User: What surface does this nanobody cover on its target, a DUF6968 domain-containing protein from Nocardia?

Target: MTSIDLNDYGEFGDPIATRELISGETGGPVVVDIGAPRPHPAGWVCPYRITGIGSEPITRGVPGVDSMQALQDAVLIVGDVLASTGHPVTFHGGEPGLRRLSDR

Starting nanobody: EVQLVESGGGLVQAGGFLRLSCELRGSIFSSNVAAWFRQAPGKEREFVAGMVLGANDVEFVKGRFTISRDNAKSTVYLQMSSLKPEDTAIYFCARSLYLSKELKAEDFQYWGRGTQVTVSS

Advisor: It covers a strand around Arg60 to Gly64, a helix from Gln69 to Val81, the His40 to Ala42 loop and part of the N-terminal tail. Numbering is sequential along each chain, with no antibody scheme. All structures and binding effects here are computed, not measured.

User: What does p.Ser31Val + p.Leu103Phe do to the nanobody?

Advisor: It is predicted to impair binding severely, leaving no reliable pose. In CDR1, Ser31 hydrogen-bonds to target Gln69, which valine's side chain cannot do. In CDR3, phenylalanine may crowd Leu103's partner, target Leu6.

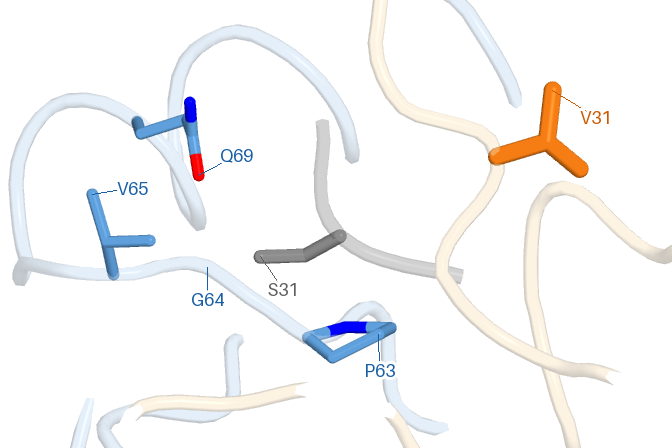
Binder p.Ser31Val is overlaid on the parent pose near target Pro63 and Gln69, with old side chains gray, new ones orange and target residues blue. The close-ups each come from a single predicted structure, whose polar contacts are dashed; the description keeps to bonds found in a majority of the models.

User: And p.Ser31Ile + p.Ser100Thr?

Advisor: The pair is predicted to impair binding sharply. Ser100 in CDR3 only grazes the target, so the lost hydroxyl at 31 is the likelier cause, though the placement is too uncertain to tell.

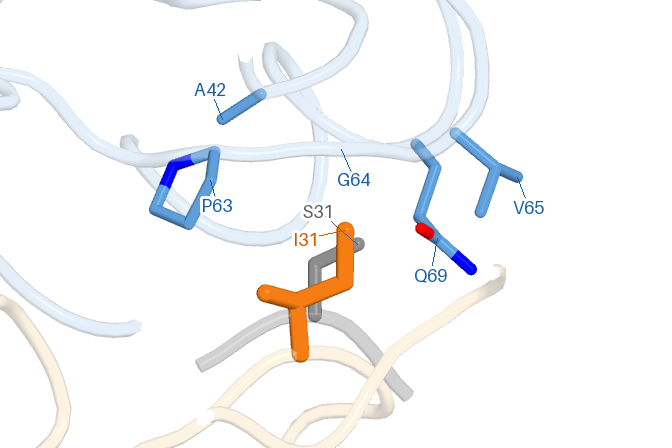
Binder p.Ser31Ile appears with target Pro63, Gly64 and Gln69.

User: What about p.Leu99Ile + p.Ser100Lys?

Advisor: This candidate is predicted to impair binding greatly. Leu99 rests against target Leu6 and His40 and forms a backbone hydrogen bond with Gly61. Isoleucine's branching might disturb that fit, or lysine might repel target Arg60.

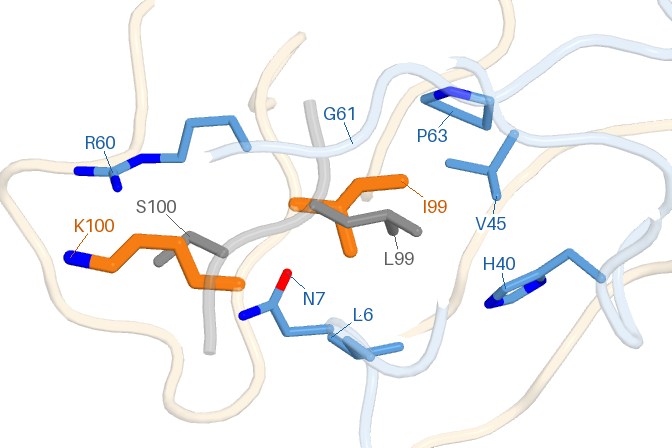
Binder p.Leu99Ile + p.Ser100Lys is overlaid near target Leu6, His40 and Arg60.

User: How does p.Leu99Trp + p.Lys101Arg fare?

Advisor: It is predicted to impair binding, and no dependable pose emerges. Arginine keeps the charge of Lys101, which only brushes target Asp5 and Asn7, while tryptophan may overfill leucine's space.

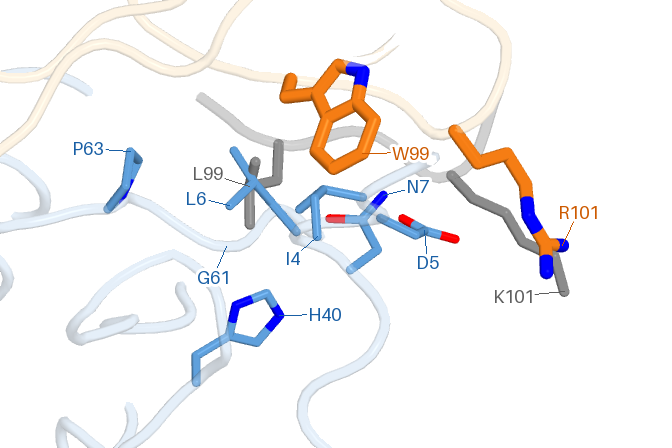
Binder p.Leu99Trp + p.Lys101Arg appears with target Asp5, Leu6 and His40.

User: What happens with p.Ala55Lys + p.Lys101Leu?

Advisor: Together they are predicted to impair binding heavily. Ala55 in CDR2 lies against target Val65 and bonds backbone to backbone with Ala42. Lysine may not fit there, and position 101 also loses its charge near target Asp5.

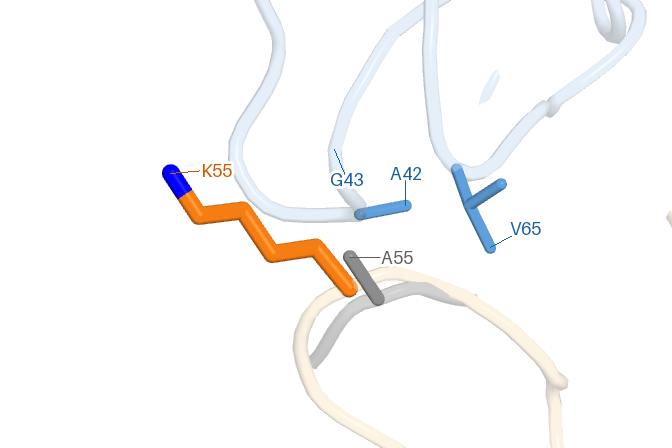
Binder p.Ala55Lys appears with target Ala42, Gly43 and Val65.

User: And p.Tyr98Asn + p.Ser100Asp?

Advisor: These are predicted to impair binding drastically. Tyr98 covers target Arg60 and Val81, which the smaller asparagine probably cannot do. Aspartate could pair with Arg60, but no trustworthy pose shows it.

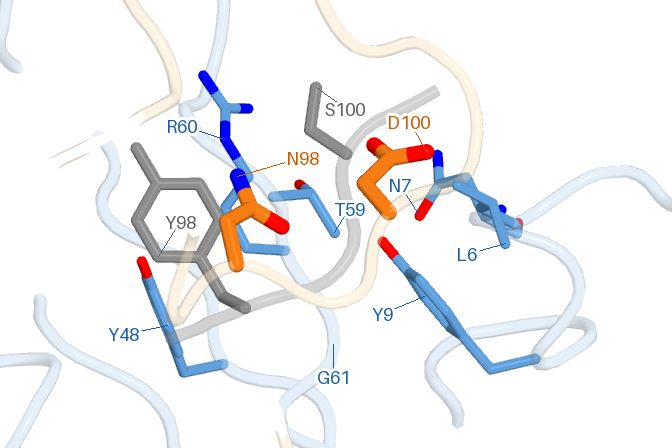
Binder p.Tyr98Asn + p.Ser100Asp is overlaid near target Tyr48, Thr59 and Arg60.

User: What about p.Ser31Thr + p.Glu102Lys?

Advisor: This candidate is predicted to improve binding and becomes the parent. Thr31 hydrogen-bonds to the backbone of target Pro63 instead of Gln69, and adds Val65 to its packing on Pro63 and Gly64. Glu102 has no stable contact, whereas Lys102 skims target Ser3 to Asp5, where positive charge may suit the acidic tail.

The binder's framework also engages that tail: Phe47 gains a backbone bond with Met1 and touches Ser3, and Val61 meets Ile4. Neither substitution can be credited alone.

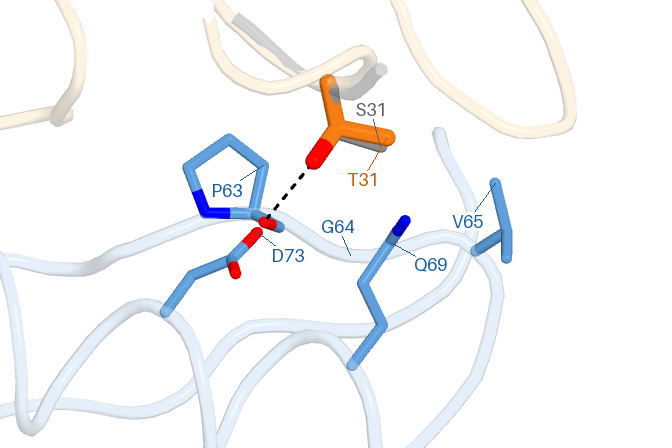
Binder p.Ser31Thr appears with target Pro63, Val65 and Gln69.

User: On that parent, what does p.Leu103Phe + p.Gln109Leu do?

Advisor: It is predicted to impair binding severely. Leu103 now forms a backbone bond with target Ile4 besides touching Leu6, while Gln109 in CDR3 has no lasting contact. The pose again becomes unreliable with Phe103, suggesting the ring fits poorly.

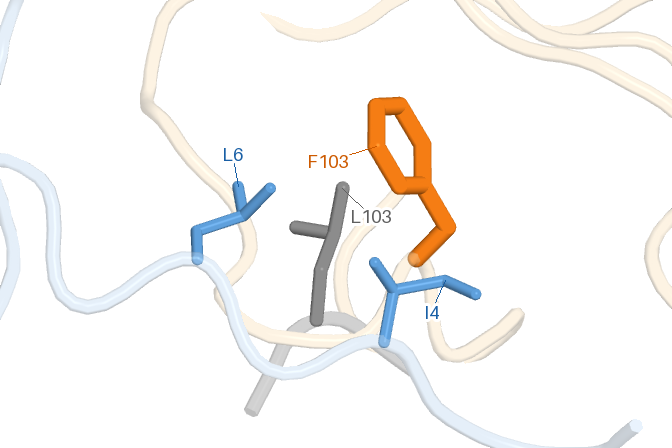
Binder p.Leu103Phe is overlaid near target Ile4 and Leu6.

User: And p.Phe29Leu + p.Ala34Met?

Advisor: The combination is predicted to impair binding markedly. In CDR1, Phe29 lies on target Asp73, Leu76, Ile77 and Leu101, and leucine offers less surface. Ala34 has no regular target contact, but methionine could disturb the nanobody's own packing.

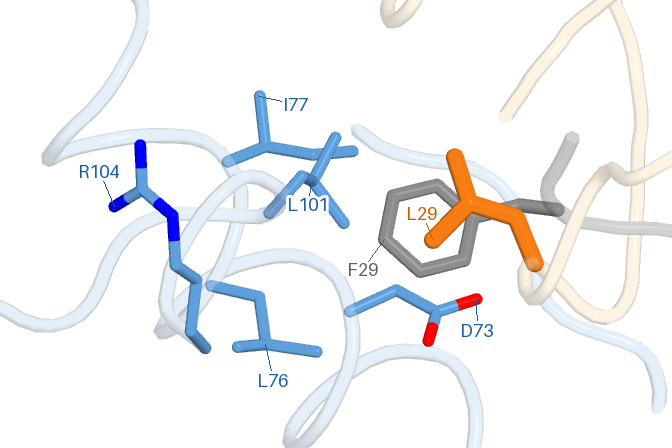
Binder p.Phe29Leu appears with target Asp73, Leu76, Ile77 and Leu101.

User: How about p.Thr31Asn + p.Leu97Ile?

Advisor: They are predicted to impair binding strongly, with no credible placement. Asparagine may not reproduce threonine's compact fit at target Pro63, and isoleucine reshapes the CDR3 side chain touching target Ile77.

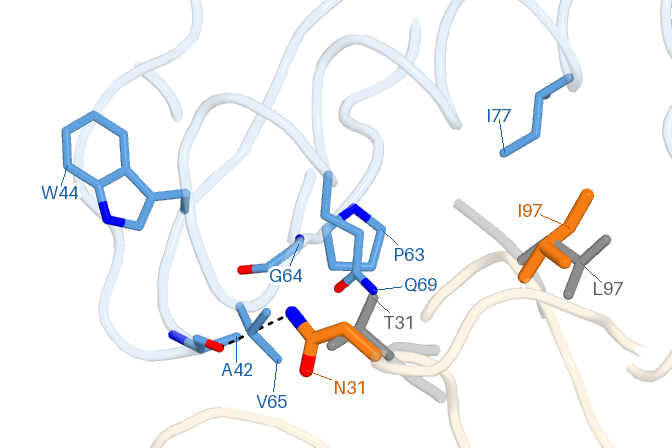
Binder p.Thr31Asn + p.Leu97Ile appears with target Pro63, Val65 and Ile77.

User: What does p.Asn32Ile + p.Val58Pro do?

Advisor: This pair is predicted to impair binding greatly. Asn32 in CDR1 hardly reaches target Pro63, while Val58 in CDR2 sits against Pro41 and Ala42. Proline could distort that loop's backbone.

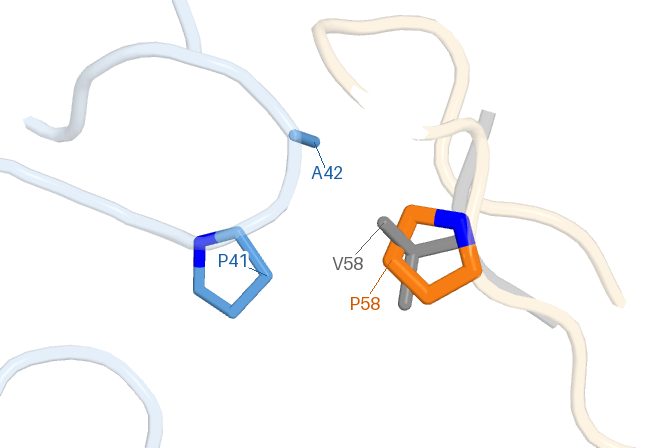
Binder p.Val58Pro is overlaid near target Pro41 and Ala42.

User: And p.Phe29Ile + p.Gly54Asn?

Advisor: They are predicted to impair binding sharply. Isoleucine may sit poorly on the target helix that Phe29 covers. Gly54 just brushes target Ala42 and Val65, but CDR2 may need its flexibility.

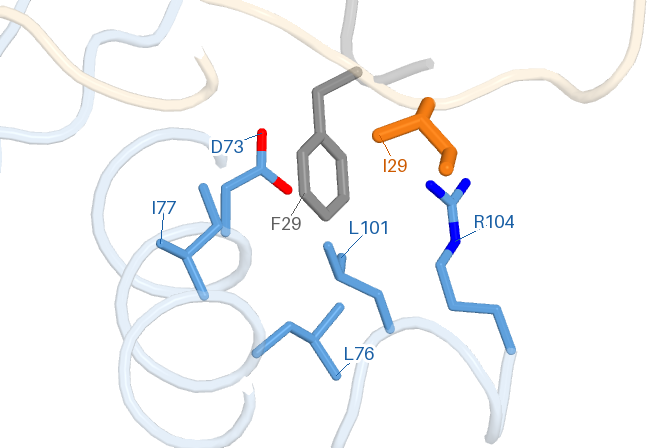
Binder p.Phe29Ile is overlaid near target Asp73, Ile77 and Leu101.

User: What about p.Val52Thr + p.Val58Asn?

Advisor: The candidate is predicted to impair binding heavily. Both CDR2 valines touch target Ala42, and Val58 also meets Pro41. Polar replacements plausibly suit this nonpolar patch less well.

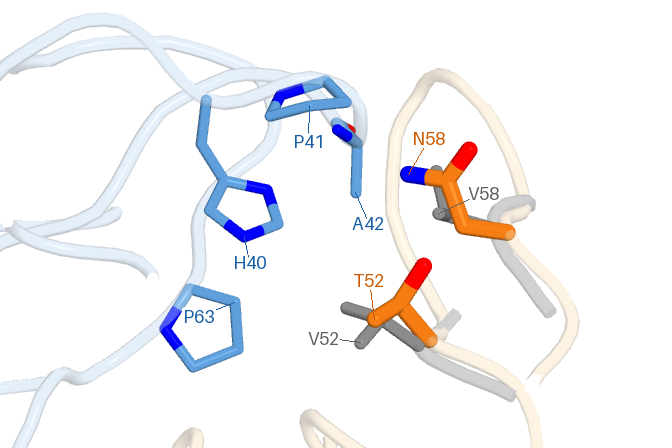
Binder p.Val52Thr + p.Val58Asn is overlaid near target Pro41 and Ala42.

User: How does p.Phe29Leu + p.Gln109Leu fare?

Advisor: It is predicted to improve binding, so both substitutions enter the parent. Leu29 keeps target Asp73, Ile77 and Leu101, trading Leu76 for Arg104, and binder Val52 gains target His40. Leu109 makes no stable contact, so the contacts leave its role unexplained. Because both substitutions also occur in impaired candidates, their partners there, Met34 and Phe103, look like the liabilities.

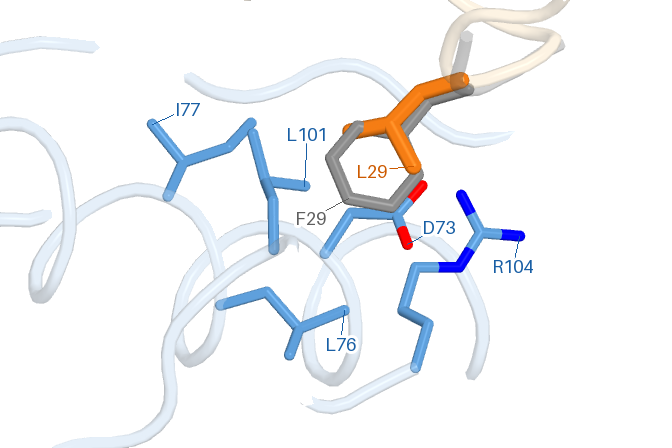
Binder p.Phe29Leu appears with target Asp73, Ile77, Leu101 and Arg104.

User: From there, what does p.Leu29Ile + p.Leu103Asn do?

Advisor: It is predicted to impair binding drastically. Isoleucine at 29 again accompanies an unreliable pose, perhaps because it branches near the backbone. Asparagine also removes a hydrophobic partner for target Leu6.

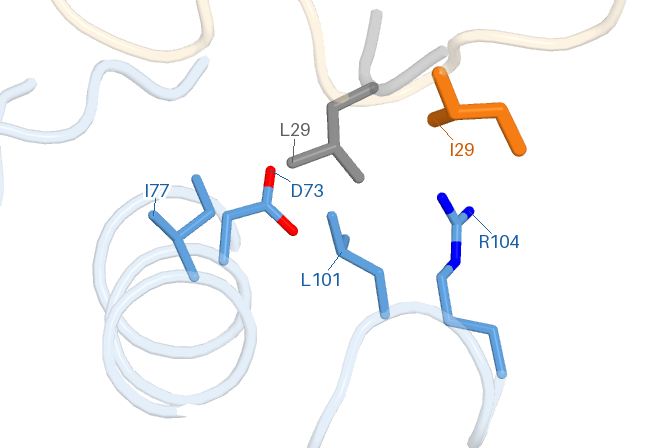
Binder p.Leu29Ile is overlaid near target Asp73, Ile77 and Leu101.

User: And p.Thr31Leu + p.Leu99Tyr?

Advisor: These are predicted to impair binding severely. Leucine lacks Thr31's hydroxyl beside target Pro63. Leu99 now touches target Asp8 while keeping its bond to Gly61, and tyrosine may be too bulky there.

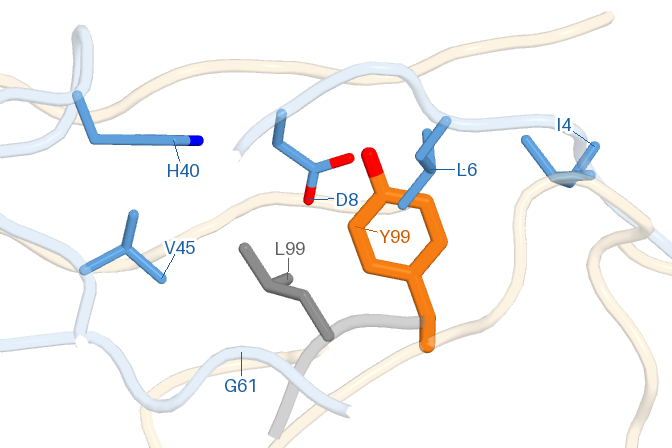
Binder p.Leu99Tyr is overlaid near target Asp8, His40 and Gly61.

User: What about p.Gly54Leu + p.Leu99Glu?

Advisor: The pair is predicted to impair binding greatly, with no convincing pose. Glutamate could repel target Asp8, and leucine adds bulk where Gly54 skirts target Ala42 and Val65.

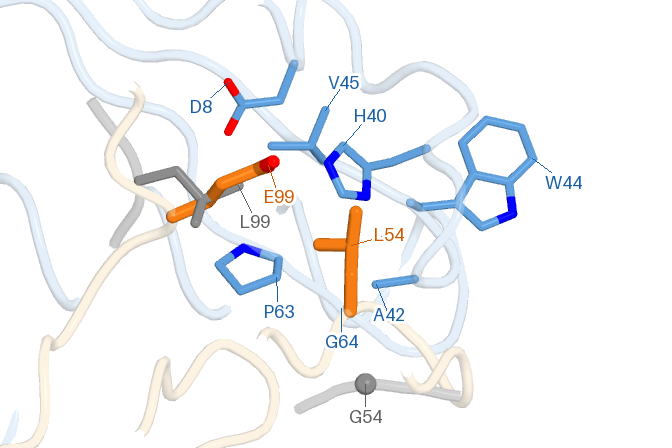
Binder p.Gly54Leu + p.Leu99Glu is overlaid near target Asp8, His40 and Ala42.

User: And p.Thr31Ser + p.Leu103Ile?

Advisor: This candidate is predicted to impair binding strongly. Ser31 bonds to target Gln69 again, giving up the Pro63 bond and the Val65 contact. Ile103 loses the backbone bond to target Ile4 and only grazes Leu6 and Asn7. Binder Glu44, Glu46 and Phe47 lose contacts with target Met1 and Thr2, suggesting a loosened hold on the tail.

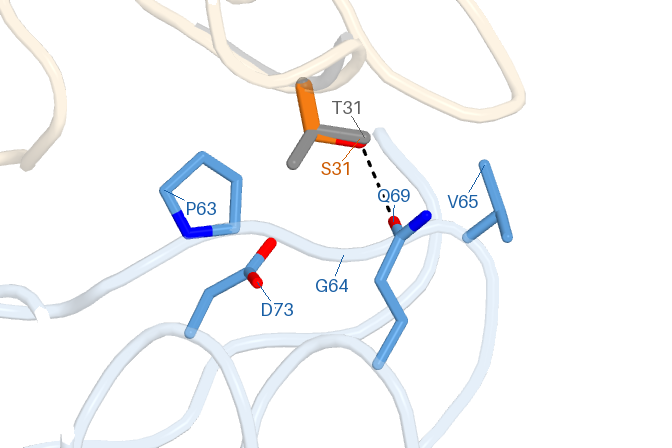
Binder p.Thr31Ser appears with target Pro63, Val65 and Gln69.

User: Which design is best overall?

Advisor: The one carrying p.Phe29Leu + p.Ser31Thr + p.Glu102Lys + p.Gln109Leu. These are predicted to improve binding greatly over the start, with moderate confidence in the modelled interface.

Final nanobody: EVQLVESGGGLVQAGGFLRLSCELRGSILSTNVAAWFRQAPGKEREFVAGMVLGANDVEFVKGRFTISRDNAKSTVYLQMSSLKPEDTAIYFCARSLYLSKKLKAEDFLYWGRGTQVTVSS

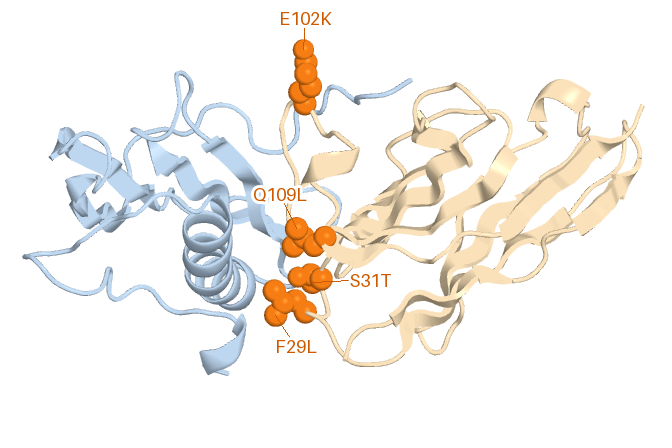
The final complex shows the target in pale blue, the binder in pale orange and the changed side chains as orange spheres.

User: What does this target want from a binder?

Advisor: The predictions favor leucine at binder positions 29 and 97 against target Ile77, and a small hydroxyl side chain at 31, threonine in the best design, beside target Pro63. They favor compact nonpolar residues at 52, 55 and 58 around target Ala42, with Tyr98 and a salt bridge from Asp107 engaging target Arg60.

Backbone hydrogen bonds run through the interface: binder Ala55 and Asn56 pair with target Ala42, Leu99 with Gly61, and Phe47, Lys101 and Leu103 with Met1, Leu6 and Ile4, respectively. Binder Lys102 lies against the same tail.

The predictions argue against replacing Leu99, Leu103 or Gly54, removing the hydroxyl at 31, or placing isoleucine at 29 or methionine at 34. Every candidate changes two residues, so these single-position preferences remain inferences.